Nanobody variants against a probable nicotinate-nucleotide adenylyltransferase

The target was a probable nicotinate-nucleotide adenylyltransferase from Chloroflexota: MERLGILGGTFDPPHIGHLWLAEAACQQLKLDRVLFLPAGQPPHKQDHIISPARHRLEMTRLAVSNNERFAVDDQDVMRPPPHYTLTLLNLLHQRFPEALFWLLIGSDSLQDLPTWYQPGEILTLARFGVLPRSGIPVDWVSLTQALPRVESAVDFVKAPTIELSATEMRLWLKSGWSLRYLVPQAVLEYIAVHGLYQE

The starting binder was a nanobody (VHH): QVQLQESGGGLVQAGGSLRLSCAASERSISGYSVGWYRQAPGKEREFVATISSSGLTDYADSVKGRFTISRDNAKNTVYLQMNSLKPEDTAVYYCAAEDDYFFFDKTYWGQGTQVTVSS

Structure prediction before any mutation:
């Protein structure tokens, strides 16, 4: 009965784009909460160091600390590989057996859904809250050919898109520039205290 | 989905130059950070250079001053100009478009192009 949004990401650092998506989805999809799940197995092979999970968890906690509808969940960090979305959803259903889930994603991720591990099974366990990415229409023909029931599982979030990425922000910091107004102040203070994103 | 195709690799003598291209199709990459990576036989893939959507660049120490990354969003293409090539630059070079904007961060990889630097 509880309506839960699930927002996964590396959160390295968390930024206003993440927070805005969560806020817009929470209001428009009438979610009771949004769970921020820092990735346990973030993308590798970038020579730019991914911050340890303890830092990403704490930065995310600081980022959402003044919103009672937002929480940070460490399930993805604590679980063993492989980090498939399907297995994450199974674990979340065990913890929240009466909840309805919305995976919060962009429209480009929706377009990639057929490449996920067992996407048909994912559709039986969760809905998708989708923020349309600016200038990227969903190709419903190819998507429904791969996943016939996908359209009925998608709820669009009607909100302005904020085109930010953690990669852009780390490069901005490496250039000596401030992330003020892009990253919550408490997170910036945490970054400074722990010397994160220094060359 | 973003599809990336590298080109411009080949055999070159030490001290020479090559220009690699990473052409994107199916979707504009103007909002993506795009990087170049390389992998020599038996070694792990390593970072070479990156350019953000706003044009900020970074380079591995081993290539600074010799390689220049650039982008031409009108052509949906990213370039790697490689000067003063050394035998240790021999590798398959891959481009990657990185989008960590939303849920479960995505990286799109090209197929790679071989660069061989003879002594």
């Amino acid at each position: 009965m509880e309506r839960l949004g699930i927002l996964g990401g590396t959160f390295d650092p968390p930024h206003i784009g993440h927070l805005w998506l969560a806020e817009a989805a929470c209001q428009q999809l009438k979610l009771d909460r949004v769970l921020f799940l820092p990735a346990g197995q973030p993308p590798h092979k970038q020579d730019h160091i991914i911050s340890p999970a303890r830092h990403r968890l704490e930065m995310t906690r600081l980022a959402v600390s003044n919103n009672e509808r937002f929480a940070v969940d460490d399930q993805d960090v604590m679980r063993p590989p492989p980090h498939y979305t399907l297995t994450l959803l199974n674990l979340l259903h065990q913890r929240f057996p009466e909840a309805l889930f919305w995976l919060l994603i962009g429209s480009d991720s929706l377009q990639d859904l057929p490449t996920w591990y067992q996407p048909g099974e994912i559709l039986t366990l969760a809905r998708f809250g989708v923020l349309p990415r600016s200038g990227i229409p969903v190709d419903w023909v190819s998507l429904t050919q791969a996943l016939p029931r996908v359209e009925s599982a998608v709820d669009f979030v009607k909100a302005p898109t904020i085109e930010l990425s953690a990669t852009e922000m780390r490069l901005w910091l490496k250039s000596g520039w401030s992330l003020r107004y892009l990253v919550p102040q408490a997170v910036l203070e945490y970054i400074a205290v722990h010397g994160l994103y220094q060359e | 989905q973003v599809q990336l195709q590298e080109s411009g690799g080949g055999l070159v003598q030490a001290g020479g130059s090559l220009r690699l291209s990473c052409a994107a199709s199916e979707r504009s990459i103007s909002g993506y950070s795009v990087g170049w990576y390389r992998q020599a036989p038996g070694k792990e893939r390593e970072f070479v250079a990156t350019i953000s959507s706003s044009g900020l660049t970074d380079y591995a120490d081993s290539v600074k001053g010799r390689f220049t990354i650039s982008r031409d969003n009108a052509k949906n293409t990213v370039y790697l100009q490689m000067n003063s090539l050394k035998p240790e630059d021999t590798a398959v070079y891959y481009c990657a478009a990185e989008d960590d904007y939303f849920f479960f961060d995505k990286t799109y990889w090209g197929q790679g192009t071989q660069v061989t630097v003879s002594s």

The site combined a helical surface with a largely hydrophobic pocket. The binder's CDR2 lay against target Glu168, Leu171, Trp172 and Lys174, while CDR3 passed target Ser165 to Thr167 and reached in toward target Leu21 and Ile105. Numbering is sequential along each chain and follows no antibody scheme.

Every structure and outcome here reflects a computed picture of the interface, and none was measured in a laboratory. Each round mutated the template, meaning the best design up to that point.

1. The first round combined Tyr101Leu, Phe103Leu and Asp105Trp in CDR3. Tyr101 had hydrogen-bonded to the backbone of target Ile162, Phe103 had sat among target Leu7, Ile105 and Trp116, and Asp105 had hydrogen-bonded to target Thr10. Predicted binding was about the same, and the template stayed. In a shifted pose, Leu101 met target Glu163, Trp105 met target Pro43, and Leu103 had no steady partner. The contacts did not explain why these losses cost so little.

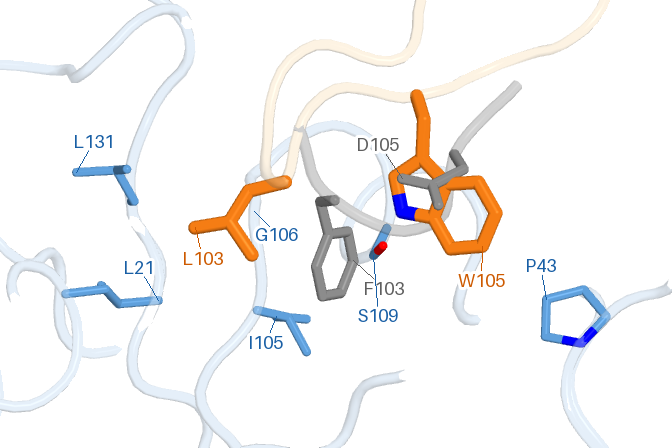
Phe103Leu and Asp105Trp near target Leu21, Pro43 and Ile105, with the old binder laid onto the new pose, old side chains gray, new ones orange and target residues blue. Throughout, dashed lines are the polar contacts of just the one model drawn; a bond that most other predictions lack is treated as absent in the text.

2. Tyr32Asp, Ser52Phe and Phe104Gln altered CDR1, CDR2 and CDR3, respectively. Tyr32 had grazed target Asp108, Ser52 had hydrogen-bonded to target Glu168, and Phe104 had rested on target Thr85. Predicted affinity decreased sharply, and the binder could not be placed reliably. Crowding at position 52 or a new negative charge near target Asp108 may have contributed.

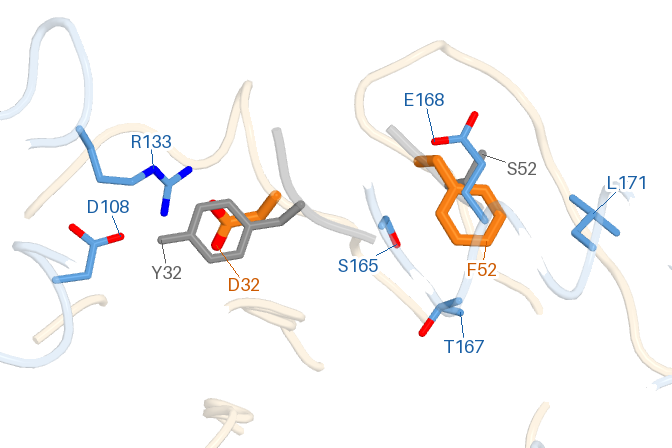
Ser52Phe and Tyr32Asp with target Asp108, Glu168 and Leu171.

3. Next came Ser53Arg, Asp100Met and Asp105Tyr. The original residues had all made hydrogen bonds: Ser53 through its backbone to target Glu168, Asp100 to the backbone of target Ala166 and Thr167, and Asp105 to target Thr10. The set was predicted to impair binding severely. No dependable pose emerged, possibly because methionine could not replace a carboxylate as a partner for backbone amides.

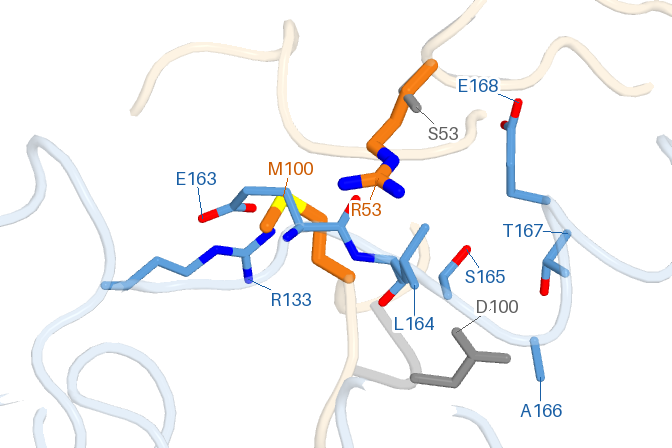
Asp100Met and Ser53Arg, laid onto the earlier design's pose, beside target Glu163 through Glu168.

4. Ser52His, Asp100Asn and Thr107Tyr replaced the serine bonded to target Glu168, the aspartate bonded to the target backbone, and a CDR3 threonine that brushed target Pro43. Predicted binding was far weaker, and the pose was uncertain. Bulk at position 52 and loss of charge at position 100 were again plausible causes, though neither was isolated.

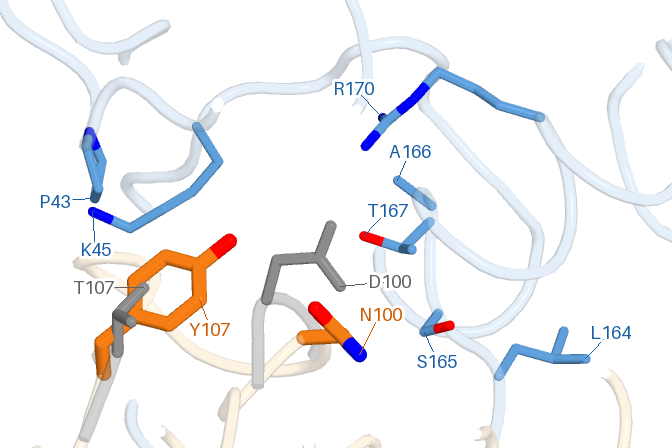
Asp100Asn and Thr107Tyr with target Pro43, Ala166 and Thr167.

5. Ser54Lys, Tyr101Gln and Asp105Lys changed residues that had hydrogen-bonded to target Glu168, Ile162 and Thr10, respectively. A large decrease in predicted affinity followed, with no trustworthy placement of the binder. Long lysines may have fitted poorly where short polar side chains had served.

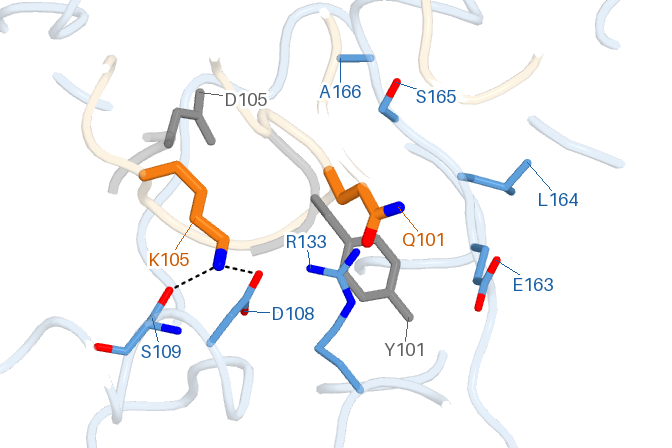
Tyr101Gln and Asp105Lys with target Asp108, Arg133 and Glu163.

6. Tyr32Leu and Ser33Pro in CDR1 accompanied Ser52Val in CDR2. Tyr32 had skimmed target Asp108, Ser33 had touched target Thr167, and Ser52 had bonded to target Glu168. Predicted binding was stronger, and this variant became the template. Leu32 made no lasting contact, Pro33 lay against target Ser165 and Thr167, and Val52 met target Glu168 and Leu171. Binder Ser54 also gained a hydrogen bond to target Trp172. Compact valine probably suited a space too tight for an aromatic ring, although the gain belonged to the set as a whole.

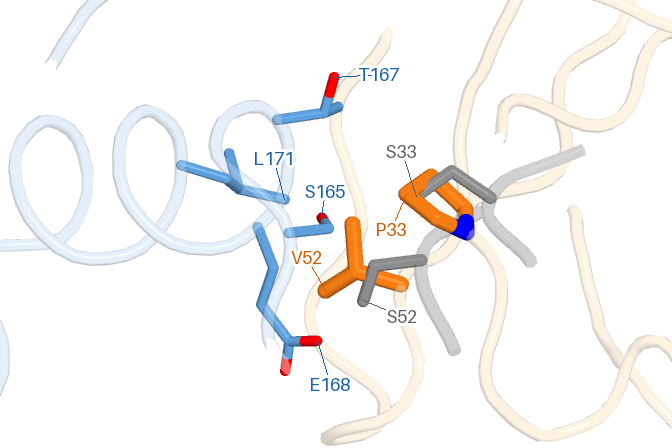
Ser33Pro and Ser52Val with target Ser165, Thr167, Glu168 and Leu171.

7. Glu98Ile was made alone in CDR3. The glutamate had hydrogen-bonded to target Thr167 while lying near target Asp47. The mutation was predicted to improve binding and was carried forward. The pose shifted, with Ile98 resting against target Thr167 and binder framework Tyr37 reaching target Asp47. Relief of repulsion between the carboxylates probably outweighed the lost hydrogen bond.

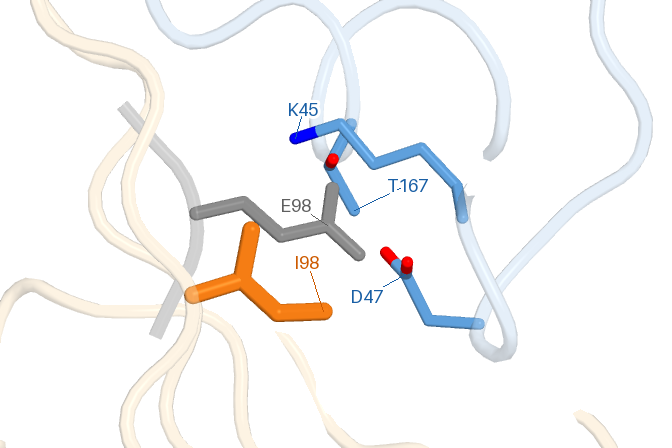
Glu98Ile with target Lys45, Asp47 and Thr167.

8. Phe103Ala removed a CDR3 ring that by then lay against target Gly17, His18 and Leu21. Predicted affinity hardly moved, so the template was retained. Ala103 only grazed the pocket, while binder Phe104 lost target Asp108 and picked up target Ile105, perhaps compensating for the missing ring.

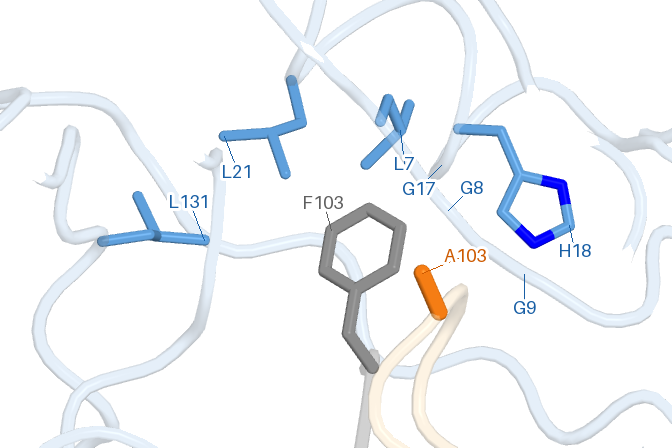
Phe103Ala with target Leu7, Gly17, His18 and Leu21.

9. Ser53Tyr, Phe102Pro and Phe103Val came together. Ser53 had hydrogen-bonded to target Glu168, Phe102 had contacted target Leu131, Arg133 and Thr161, and Phe103 had faced target Gly17, His18 and Leu21. Predicted affinity increased, making this the new template. Tyr53 bonded to target Glu168 through its own backbone, Pro102 settled against target His15, Gly17 and Leu21, and Val103 touched target Leu21 and Leu131. The smaller pair may have fitted the pocket better, with proline restraining the loop, but no mutation could be credited alone.

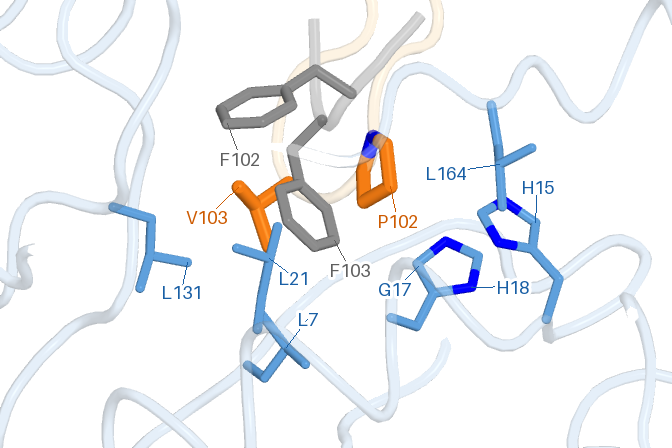
Phe102Pro and Phe103Val with target His15, Gly17, Leu21 and Leu131.

10. This round introduced Tyr53Arg, Leu56Arg and Tyr101Leu. Tyr53 had its backbone bond to target Glu168, Leu56 had nestled among target Leu171, Trp172, Ser175 and Trp177, and Tyr101 had touched target Arg133 and Glu163. Predicted binding was much weaker. Arg53 formed a salt bridge with target Glu163, Arg56 bonded to target Ser175 and still touched target Trp177, and Leu101 lay along target Glu163 to Ser165. Binder Ser54, however, lost both target tryptophans. Since Leu101 had been tolerated in round 1, a charge on the hydrophobic patch seemed a likelier cause.

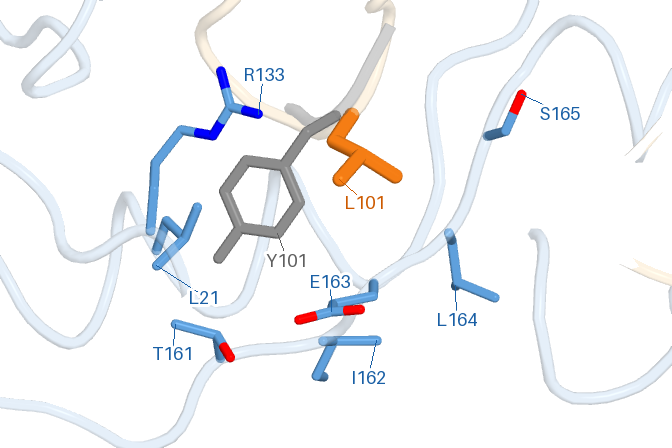
Tyr101Leu with target Arg133, Glu163, Leu164 and Ser165.

11. Thr57Glu changed a CDR2 residue in marginal contact with target Leu171. Predicted binding was essentially unchanged, and the mutation was not kept. The glutamate remained just as peripheral, which suggested that this position contributed little.

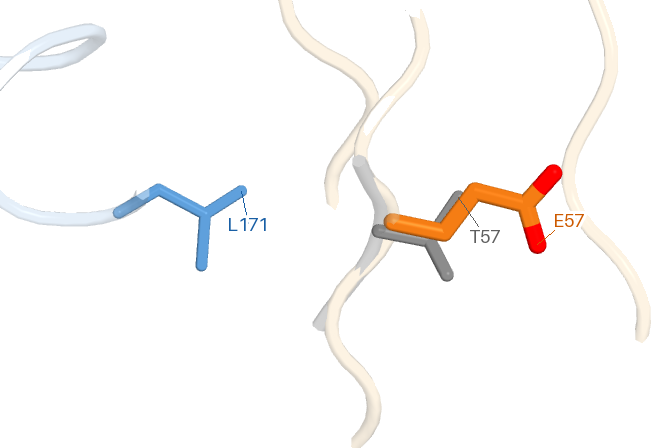
Thr57Glu beside target Leu171.

12. Thr50Ser and Asp58Phe in CDR2 were combined with Val103Thr. Thr50 had brushed target Leu171, Asp58 had touched that leucine and formed a salt bridge with target Lys174, and Val103 had contacted target Leu21 and Leu131. Together they were predicted to impair binding greatly. Ser50 had no stable contact, and Phe58 kept only target Leu171, which binder Leu56 lost. Thr103 lay among target Leu7, Ile105 and Leu131, with hydrogen bonds to target Gly106 and Ser109. The missing salt bridge, or a hydroxyl in greasy surroundings, may have been responsible.

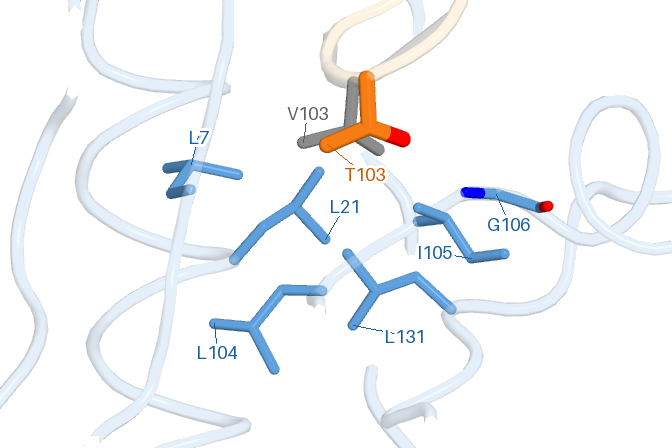
Val103Thr with target Leu7, Ile105, Gly106 and Leu131.

13. Tyr53Phe removed the hydroxyl from a residue whose backbone bonded to target Glu168. Predicted affinity held level, and the template stood. Phe53 made the same bond, so the hydroxyl appeared dispensable.

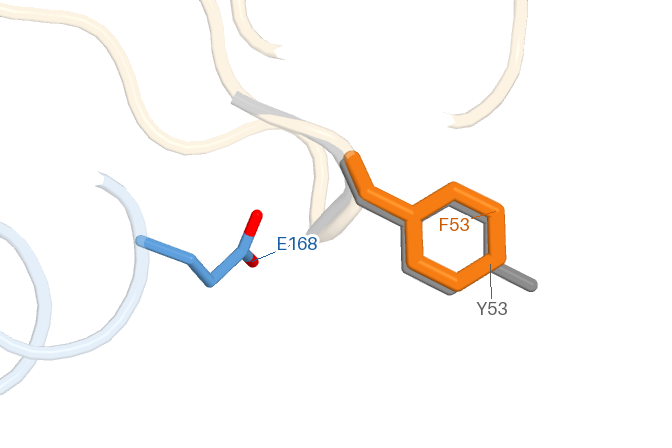
Tyr53Phe beside target Glu168.

14. Tyr53Phe was then joined by Phe104Tyr and Asp105Ala. In the template, Tyr53 bonded to target Glu168, Phe104 leaned on target Asp108 and Arg133, and Asp105 touched target Pro43 and hydrogen-bonded to target His44. No clear change in binding was predicted, and none of the mutations was adopted. Phe53 kept the backbone bond, Tyr104 met target Asp108 and Ser109, and Ala105 had no persistent partner. The aspartate's contacts were apparently not essential.

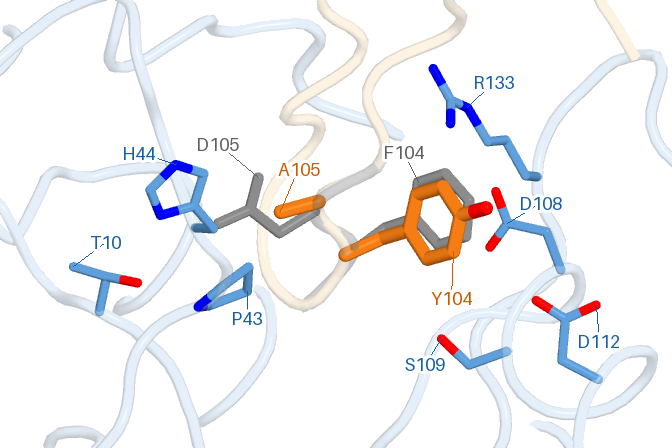
Phe104Tyr and Asp105Ala with target Pro43, His44, Asp108 and Ser109.

15. Leu56Val, Phe104Tyr and Asp105Glu followed. Leu56 had covered the target patch around Leu171 and Trp172, Phe104 had faced target Asp108 and Arg133, and Asp105 had met target Pro43 and His44. Predicted binding was comparable, leaving the template in place. Val56 retained target Leu171 and Trp177, Tyr104 added target Ser109, and Glu105 hydrogen-bonded to target Thr10. These conservative mutations probably preserved enough of the original chemistry.

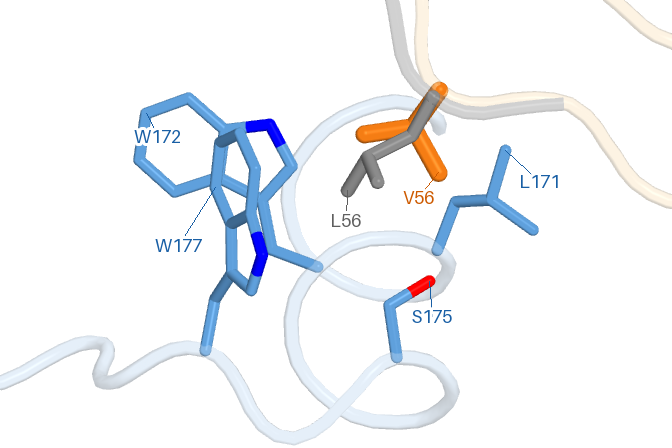
Leu56Val with target Leu171, Trp172, Ser175 and Trp177.

16. Asp99Lys reversed a CDR3 charge that had formed a salt bridge with target Arg133. Predicted affinity stayed about the same, and the aspartate was kept. Lys99 paired with target Asp108 instead, while remaining near target Arg133. With both charges available on the target, one salt bridge may have substituted for the other.

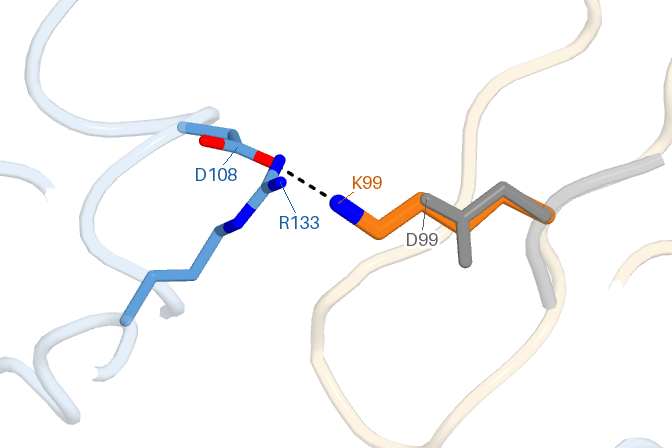
Asp99Lys with target Asp108 and Arg133.

17. Lys106Glu reversed another CDR3 charge, at a residue that had only skirted target His44 and Asp112. It made little difference to predicted binding and was not carried forward. Glu106 grazed target Lys45, which gained a salt bridge with binder Asp105 and a hydrogen bond with binder Thr107. These contacts may have been too peripheral to matter.

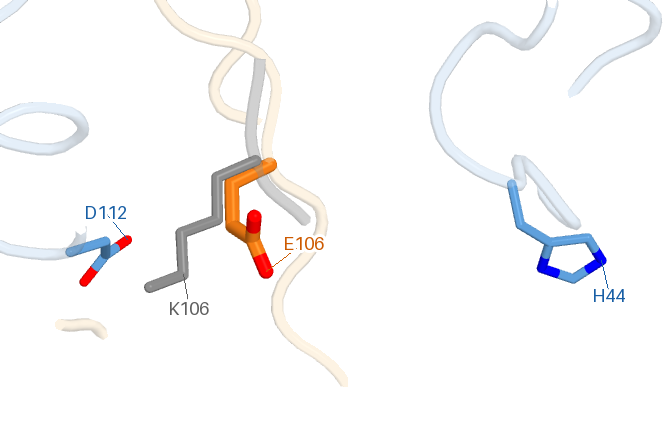
Lys106Glu with target His44 and Asp112.

The best design overall came from round 9, and its predicted binding was far stronger than that of the start. It carried Tyr32Leu, Ser33Pro, Ser52Val, Ser53Tyr, Glu98Ile, Phe102Pro and Phe103Val: QVQLQESGGGLVQAGGSLRLSCAASERSISGLPVGWYRQAPGKEREFVATIVYSGLTDYADSVKGRFTISRDNAKNTVYLQMNSLKPEDTAVYYCAAIDDYPVFDKTYWGQGTQVTVSS

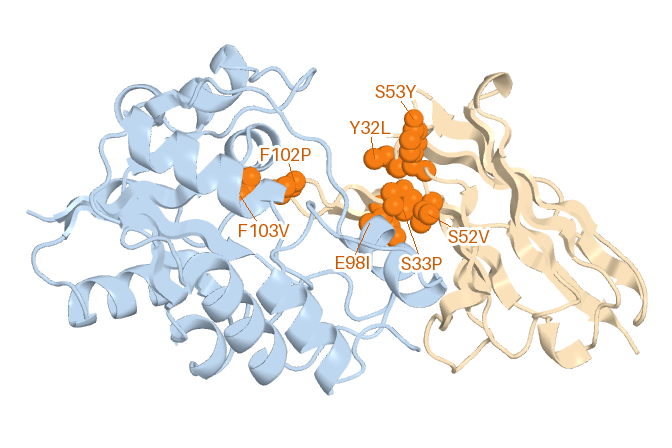
The whole final complex, with the target pale blue, the binder pale orange and side chains that differ from the start as orange spheres.

On the target's helical surface, the predictions favored compact nonpolar side chains: binder Pro33 and Ile98 against target Thr167, Val52 against target Leu171, and leucine or valine at position 56 beside target Trp177. Of these, only Ile98 was tested alone. The favored designs also kept short polar residues, with binder Ser54 bonded to target Glu168 and Trp172, Asp58 paired with target Lys174, and Asp100 bonded to target Ser165 and Thr167. In the pocket around target Leu21, the predictions favored proline at binder position 102 together with valine at 103. Binder positions 57, 99 and 104 to 106 accepted some variation.

The predictions argued against an acid at binder position 98, near target Asp47. Less certainly, because the mutations came in groups, they also disfavored aromatic rings at 52, long positive side chains at 53, 54 and 56, threonine at 103, and loss of the aspartates at 58 and 100.